# Designing a minibinder against urease accessory protein UreD

The target is urease accessory protein UreD from Rhodobacterales.

Target sequence: MSAETMVAQEMSLSHLSSSADAPHVVQPRARGRLRVSSKLRDGRSVIDELHQAGSFKVVFPNTSRQTLEAVTVNTAGGITGGDRFNATFEAGADTQVTVTTQAAERAYRAVGPVAGSLCTDIAVQAGAEFAWLPQETILFDGARLKRRMQIDLVADAGLLFVEPLVFGRTARGEALTDVMFDDAVSIRRAGVPLFEDAVRLTGDLTAQMARRAGGAGALATLVYVGKDAEHHLGRLREMLTLTAGASLLAPDILHLRLLAPDSFILRQTLVPVLEHLRAGPLPRVWRI

Starting binder: MKAIKFVFDLNMTFEEIKEKARELKRQIEDRPIEELKKWFMIFNPGYPKEEVDKAFSEVMKED

Predicted starting complex, target first:
Amino acid sequence: MSAETMVAQEMSLSHLSSSADAPHVVQPRARGRLRVSSKLRDGRSVIDELHQAGSFKVVFPNTSRQTLEAVTVNTAGGITGGDRFNATFEAGADTQVTVTTQAAERAYRAVGPVAGSLCTDIAVQAGAEFAWLPQETILFDGARLKRRMQIDLVADAGLLFVEPLVFGRTARGEALTDVMFDDAVSIRRAGVPLFEDAVRLTGDLTAQMARRAGGAGALATLVYVGKDAEHHLGRLREMLTLTAGASLLAPDILHLRLLAPDSFILRQTLVPVLEHLRAGPLPRVWRI
Amino acid sequence: MKAIKFVFDLNMTFEEIKEKARELKRQIEDRPIEELKKWFMIFNPGYPKEEVDKAFSEVMKED
């Protein structure tokens, strides 16, 4: 490899006259689509509909629980500018569904101005419970990622939702000086808007975190919807650090936001909280 | 009733914090302002408590 590496930037062999425009370092844009729904059969939650296309795959580990566990896989190995991922999940009546990820998602430097896009729709039907438990999303310097999530619950549906986020590889002192991360979740219940939350991180994130968040390297958001939500509030507050907080937005809706120095410290708080709220262990892919 | 809307954003100016406080006050009529301030700090951890207290206090004086 040499200086070329090709360097700099630009090292393509076909490249002499137009190498700045040569696509040899540009990966094809990834596209992925998932659709997963569940139904009740003999007291177990089983797959009803399944469609997967492109770089988005899903596998279903065999568990001893009555819950359908779906593990998503981004076979492109990350998200960069121009990538488009769409997922739709539905927990059918009286089913229990958990969706998690095989590994941490990685948002890489975008080569041009177009952000990667991940859109997820979740519907939770009568008597159903849905757990959205992805592993961390890691933002690298130069990342441009736009995420949108819409969650539609019927009146008695249950939800456990978490979105953990990690800022680069903090162990090496990497700085995130130019990112764009625009993430929003909207929750409706019985067609009525209930809660909207967003995480907007633009520009020099390292400097912003140093000024306002003690140099935090990780952030998580958690929402729990269930009739027992209020009963959890006190216990959860005993489990949280000084840089984390819990709030009861309605008698059946808990919200938590957590800052931590890195993903390791984040999980020391987050894993026990999640296991408490689901009254059981996290999916195997979360456990070290 | 409108949805409760929050944004985690470390780059808000003091005036933008006040505008968010005004939005919460308008949208959530049945909650005390002290509870709304706690929500702001939970949704935006890392803002100094004194800055948030001042912004919310100034918004309350606008009546």

All structures and binding effects described here are computed, not measured.

## Leu10→Ser + Asn11→Leu

What happens when these binder loop positions trade polarity? Predicted binding is much weaker, with no reliable placement on the target. In the starting design, Leu10 rests against the target's Gln208 and Met209, and Asn11 against Gln208. Serine may be too small and polar to replace leucine, though either mutation could be responsible.

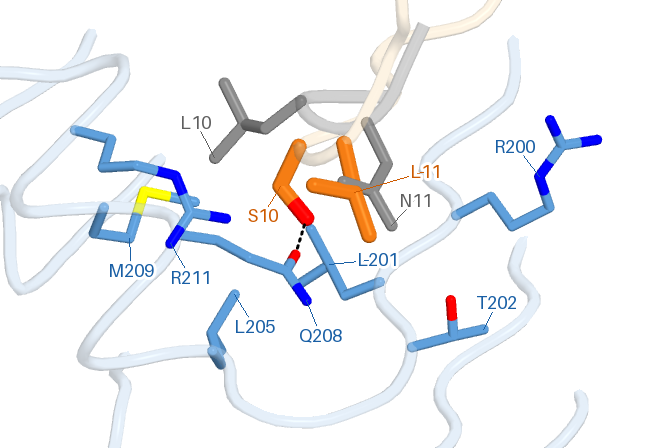
Leu10→Ser + Asn11→Leu near target Gln208 and Met209, with old side chains gray, new ones orange and target residues blue. In every panel, a dashed line is a polar contact in that particular model; the text counts only contacts that most of the models share.

## Leu10→Asp + Asn11→Trp

How do an acid and a large aromatic fare here? Predicted affinity decreases sharply, and the pose is again uncertain. A charge may be costly beside the target's nonpolar Met209, or tryptophan may crowd its Gln208. The starting design remains the incumbent.

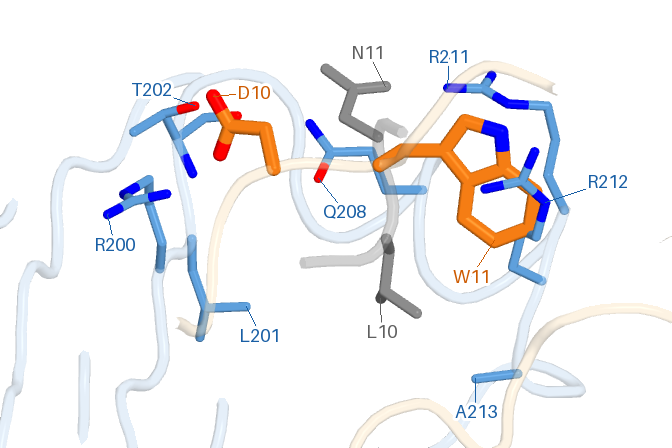
Leu10→Asp + Asn11→Trp, overlaid on the earlier pose, near target Gln208 and Arg212.

## Ala3→Tyr + Ile42→Ala

Does it pay to enlarge one side chain and trim another? The modelled interface improves greatly, and this design becomes the incumbent. Ala3, just before the binder's strand, met only the target's Pro193. Tyrosine also covers Leu194 and Phe195 and hydrogen-bonds to Glu196.

In the binder's second helix, Ala42 keeps isoleucine's contact with target Gly245, while binder Pro45 gains target Thr243 and Ala244. Broader coverage and a closer fit may both contribute.

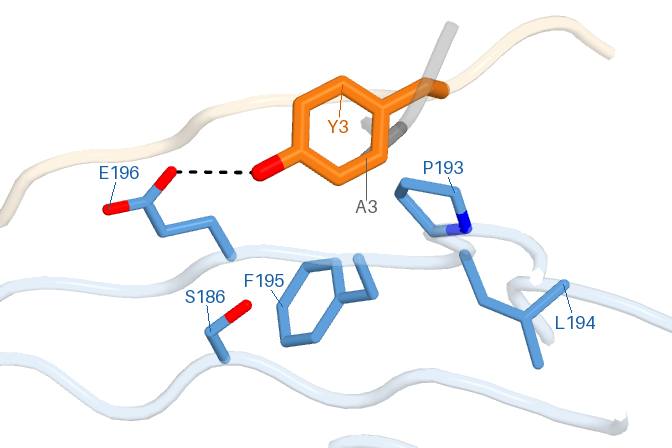
Ala3→Tyr beside target Pro193, Leu194, Phe195 and Glu196.

## Val7→Tyr + Phe43→Leu + Pro45→Lys

Can strand, helix and loop change together? This is a far poorer predicted binder, with no dependable pose. In the incumbent, Val7 lies against the target's Ala198 and Arg200, Phe43 against a patch including Leu249 and His255, and Pro45 against Arg257 and Leu259. Lysine could be repelled by that arginine, but the causes cannot be separated.

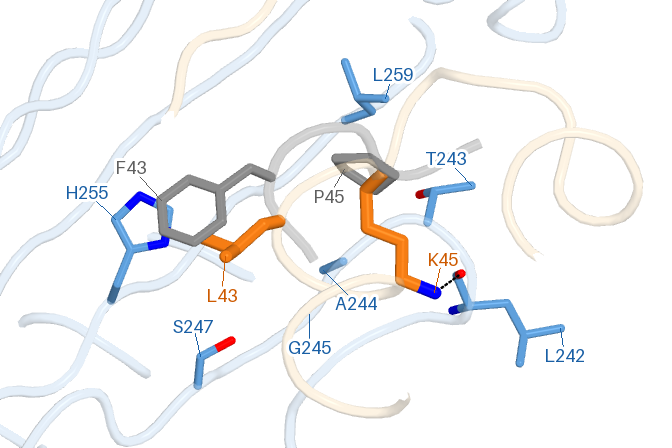
Pro45→Lys and Phe43→Leu near target Thr243, His255 and Leu259.

## Phe8→Leu + Glu51→Tyr

What follows from removing a strand aromatic and a helix charge? The predicted effect is strongly negative. Leu8 preserves the backbone pairing but lacks phenylalanine's reach to the target's Leu201, Met209 and Leu259. In the third helix, Tyr51 only grazes target Arg212, where glutamate formed a salt bridge. Poorer hydrophobic filling and the lost charge pair are both plausible causes.

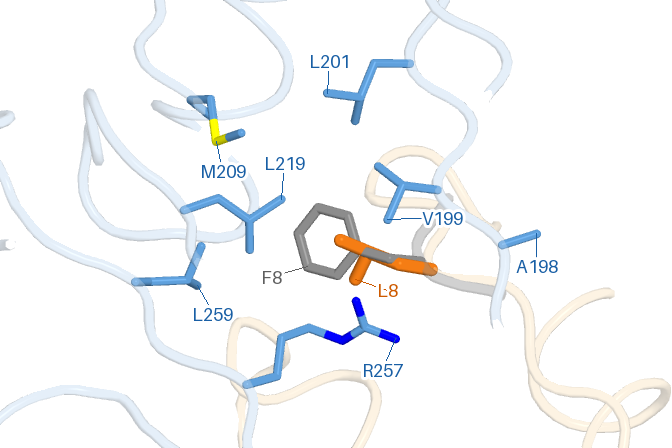
Phe8→Leu among target Val199, Leu201, Met209, Leu219 and Leu259.

## Met12→Phe + Pro45→Ala

Will the binder's loops accept these nonpolar swaps? The modelled interface deteriorates badly. Phe12 retains methionine's backbone hydrogen bond to the target's Arg212, but Ala45 loses proline's contacts with Thr243 and Leu259. Binder Lys38 also approaches the like-charged target Arg237. Proline's rigid ring may help position this region.

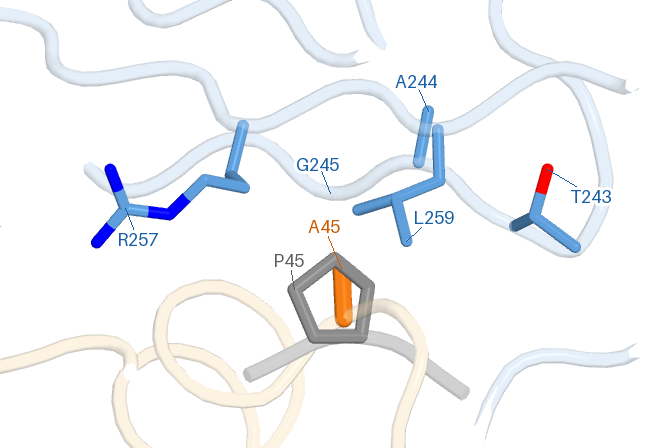
Pro45→Ala near target Thr243, Ala244, Arg257 and Leu259.

## Ile4→Thr + Val7→Thr + Met12→Ser

How do hydroxyl groups suit the strand and its following loop? Predicted binding is weaker. Thr4 adds backbone pairing with the target's Leu194, while Thr7 and Ser12 keep their predecessors' contacts. Elsewhere, binder Leu10 loses its backbone hydrogen bond to target Arg212, and binder Phe8 leaves target Leu259. These indirect losses may outweigh the gains.

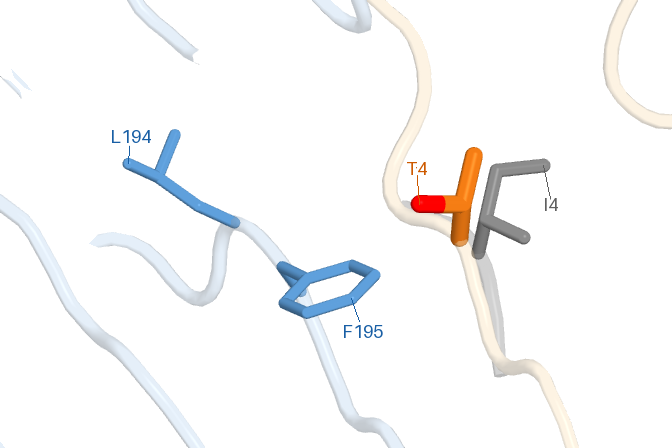
Ile4→Thr beside target Leu194 and Phe195.

## Asp9→Glu + Pro45→Lys

What do longer, charged loop residues bring? Predicted affinity falls steeply, and the binder cannot be placed with confidence. Asp9 lies against the target's Arg200, and glutamate conserves its charge. Suspicion therefore leans toward Lys45, another departure from proline near target Arg257, though it is not tested alone.

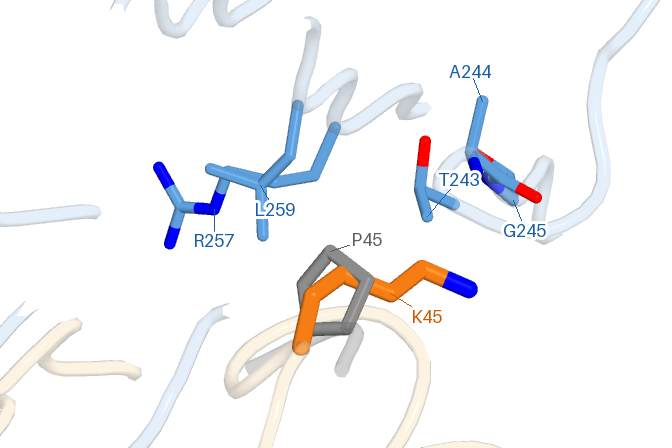
Pro45→Lys near target Thr243, Arg257 and Leu259.

## Met1→Ile + Tyr3→Thr + Leu10→Asn

What about new residues on both sides of the strand? The result is a much poorer predicted binder. Ile1 loses methionine's faint contact with the target's Leu249, and Thr3 gives up Leu194 and the hydrogen bond to Glu196. Asn10 bonds to the target's Gln208 backbone but lets go of Arg212. A new polar bond apparently cannot offset these losses.

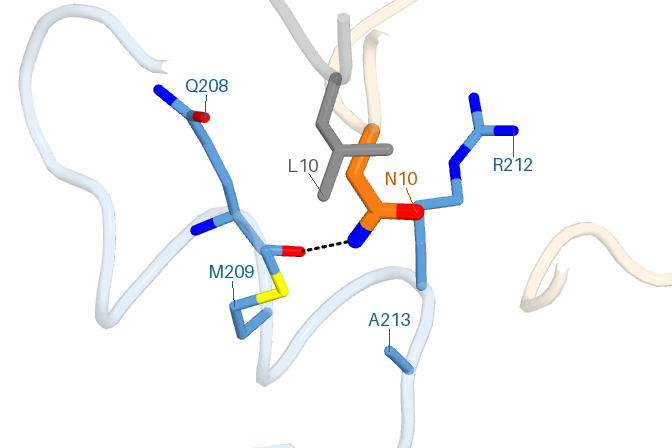
Leu10→Asn beside target Gln208, Met209 and Arg212.

## Leu10→Ile + Tyr47→Phe

Do an isomer and a missing hydroxyl matter? Predicted binding is essentially unchanged, and the incumbent stays. Ile10 reproduces leucine's contacts, suggesting that a similarly sized hydrophobe suffices. Phe47, in a later loop, still lies against the target's Arg212 without tyrosine's hydrogen bond, which therefore seems dispensable here.

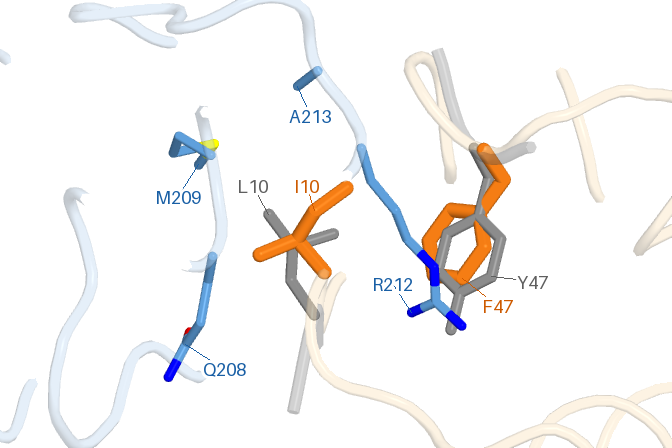
Leu10→Ile + Tyr47→Phe around target Gln208, Met209 and Arg212.

## Phe43→Leu + Pro48→Leu

Can leucine stand in for either ring? The predicted effect is negative. Leu43 keeps the target's His255 and the backbone bond to Arg257, but loses Phe195, Asp197 and Leu249. In the loop, Leu48 abandons proline's contact with target Arg212. Lost packing or a looser loop could account for the decline.

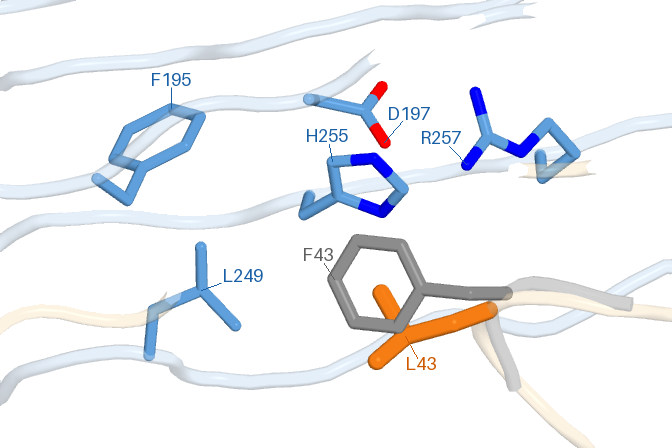
Phe43→Leu near target Phe195, Asp197, Leu249 and His255.

## Lys2→Pro + Ile4→Thr + Ile28→Gln

How does threonine at position 4 fare with different partners? Predicted affinity increases, making this the new incumbent. Thr4 again extends backbone pairing from the target's Glu196 to Leu194. Pro2 brushes Leu194, whereas lysine had no lasting contact, and loop position 28 stays off the interface.

Binder Met1 and Phe6 gain packing against target Phe195, although binder Tyr3 loses its hydrogen bond. A better-seated strand is a plausible explanation, but Thr4 also appeared in a losing design and cannot take sole credit.

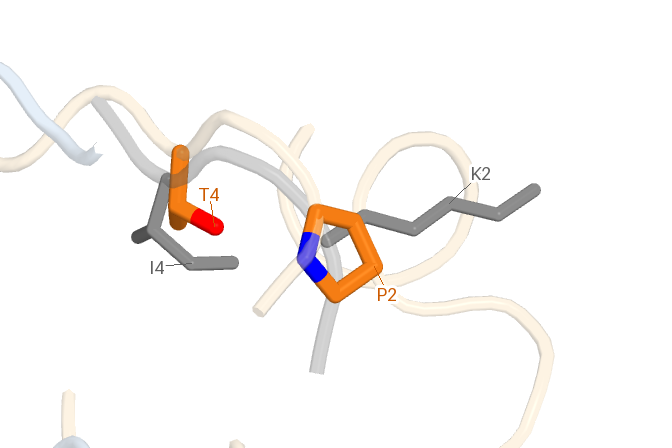
Ile4→Thr and Lys2→Pro, with no target residue near enough to be drawn.

## Tyr3→Leu + Ile17→Leu + Gly46→Arg

What do two leucines and an arginine do? Predicted binding is far weaker, and no convincing pose emerges. In the incumbent, Tyr3 covers the target's Pro193 through Phe195, while first-helix Ile17 and loop Gly46 only skim its Arg212. Arg46 could add crowding and repulsion there, and leucine may cover less than tyrosine.

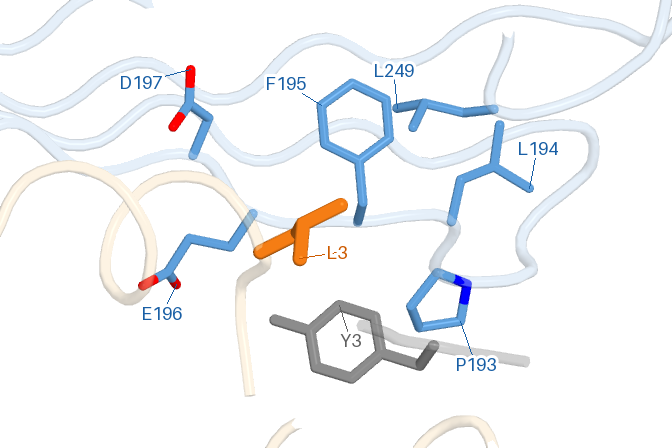
Tyr3→Leu, overlaid on the earlier pose, near target Pro193, Leu194 and Phe195.

## Tyr3→Asn + Phe6→Tyr + Met12→Gly

Is there room for more polarity along the strand, with a glycine beyond it? The modelled interface deteriorates markedly. Asn3 bonds to the target's Phe195 backbone but loses packing against Leu194 and Phe195. Tyr6 stays paired yet loses phenylalanine's contacts with target Phe195, Asp197 and Leu249, perhaps because its hydroxyl fits poorly. Gly12 keeps its backbone bond but may loosen the loop.

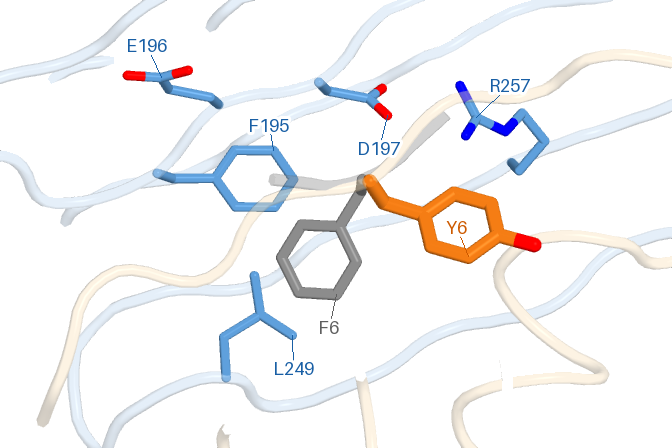
Phe6→Tyr near target Phe195, Asp197 and Leu249.

## Trp39→His + Phe43→Met

Can the second helix manage with smaller side chains here? Predicted affinity decreases substantially. His39 exchanges tryptophan's packing on the target's Leu249 for a hydrogen bond to Ser247, and Met43 also leaves Leu249, along with Asp197. Binder Phe8 loses its backbone bond to target Arg200. Uncovering the hydrophobic Leu249 and shifting the strand may both cost.

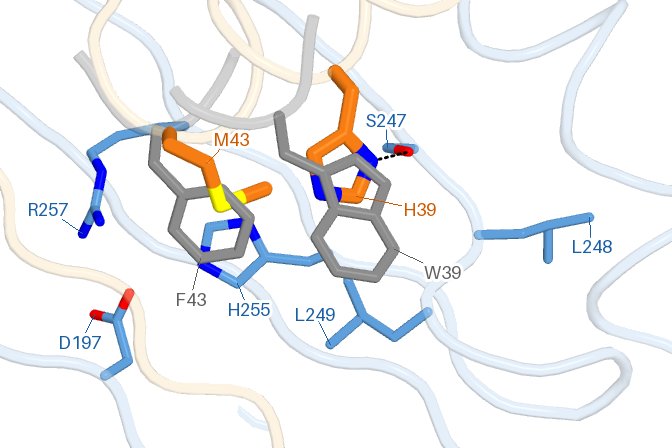
Phe43→Met + Trp39→His near target Ser247, Leu249 and His255.

## Phe8→Tyr + Phe43→Ala

What if one phenylalanine gains a hydroxyl and another loses its ring? This is a better predicted binder, and both mutations join the incumbent. Tyr8 keeps the backbone pairing and packs against the target's Val199, Leu201, Leu219 and Arg257, but loses Met209 and Leu259. Ala43 retains only the backbone bond to Arg257.

Binder Tyr3 regains its hydrogen bond to target Glu196, yet the contacts do not readily explain the gain. Evidently position 43 needs no ring in this combination, so lost bulk alone is a doubtful explanation for the leucine and methionine results.

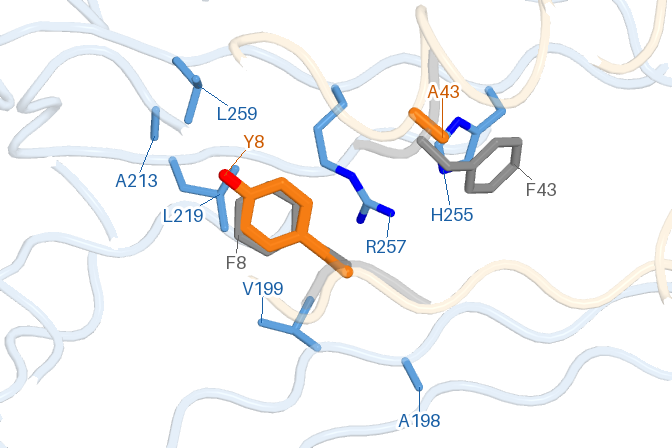
Phe8→Tyr + Phe43→Ala near target Val199, Leu219, His255 and Arg257.

## Phe6→Ile + Asp9→Lys + Asn11→Lys

How do a branched strand residue and two loop lysines fare? The predicted effect is severely negative, leaving the pose unresolved and the incumbent in place. Phe6 had packed against the target's Phe195, Leu249 and His255, and Asn11 had hydrogen-bonded to its Thr202 backbone and Gln208. Those interactions are at risk, and Lys9 may repel target Arg200, which aspartate lightly touched.

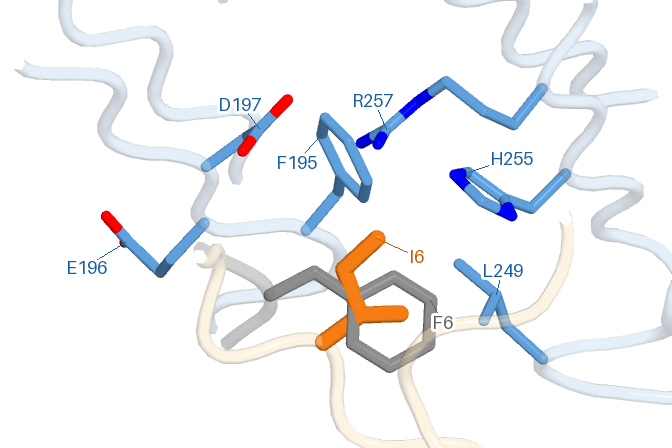
Phe6→Ile near target Phe195, Leu249 and His255.

## What UreD asks of a binder

The best design carries Lys2→Pro + Ala3→Tyr + Ile4→Thr + Phe8→Tyr + Ile28→Gln + Ile42→Ala + Phe43→Ala. Its predicted binding is far stronger than the starting design's, and its modelled interface is confident.

Final binder: MPYTKFVYDLNMTFEEIKEKARELKRQQEDRPIEELKKWFMAANPGYPKEEVDKAFSEVMKED

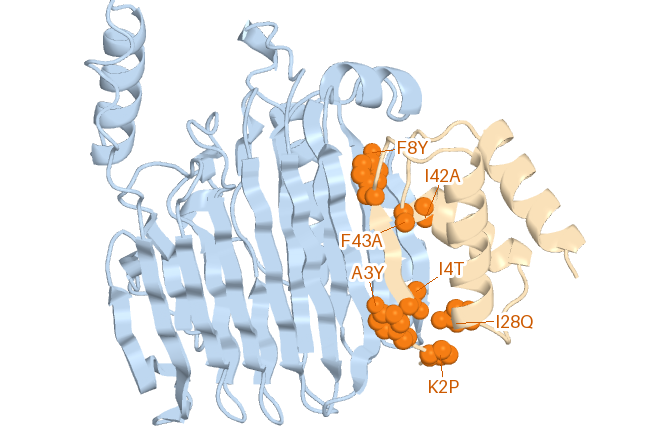
The final complex, with the target pale blue, the binder pale orange and side chains that differ from the start as orange spheres.

The predictions favor a binder strand whose positions 4, 6 and 8 pair with the target backbone from Leu194 to Arg200. Aromatics suit this stretch: tyrosine at 3 over the target's Pro193 through Phe195, phenylalanine at 6 against Phe195 and Leu249, and a ring at 8 against Val199, Leu201 and Leu219.

They also favor leucine or isoleucine at 10 beside target Met209, and retaining Asn11. The target's Arg212 takes backbone bonds from binder positions 10 and 12, a ring at 47 and a salt bridge from Glu51. Trp39 covers target Leu249, alanines suffice at 42 and 43, and Pro45 fits against target Arg257 and Leu259.

The predictions argue against polar residues at 10, losing the rings at 3, 6, 8, 39 or 45, and adding positive charge near the target's arginines. Because every design combines mutations, these preferences remain inferences.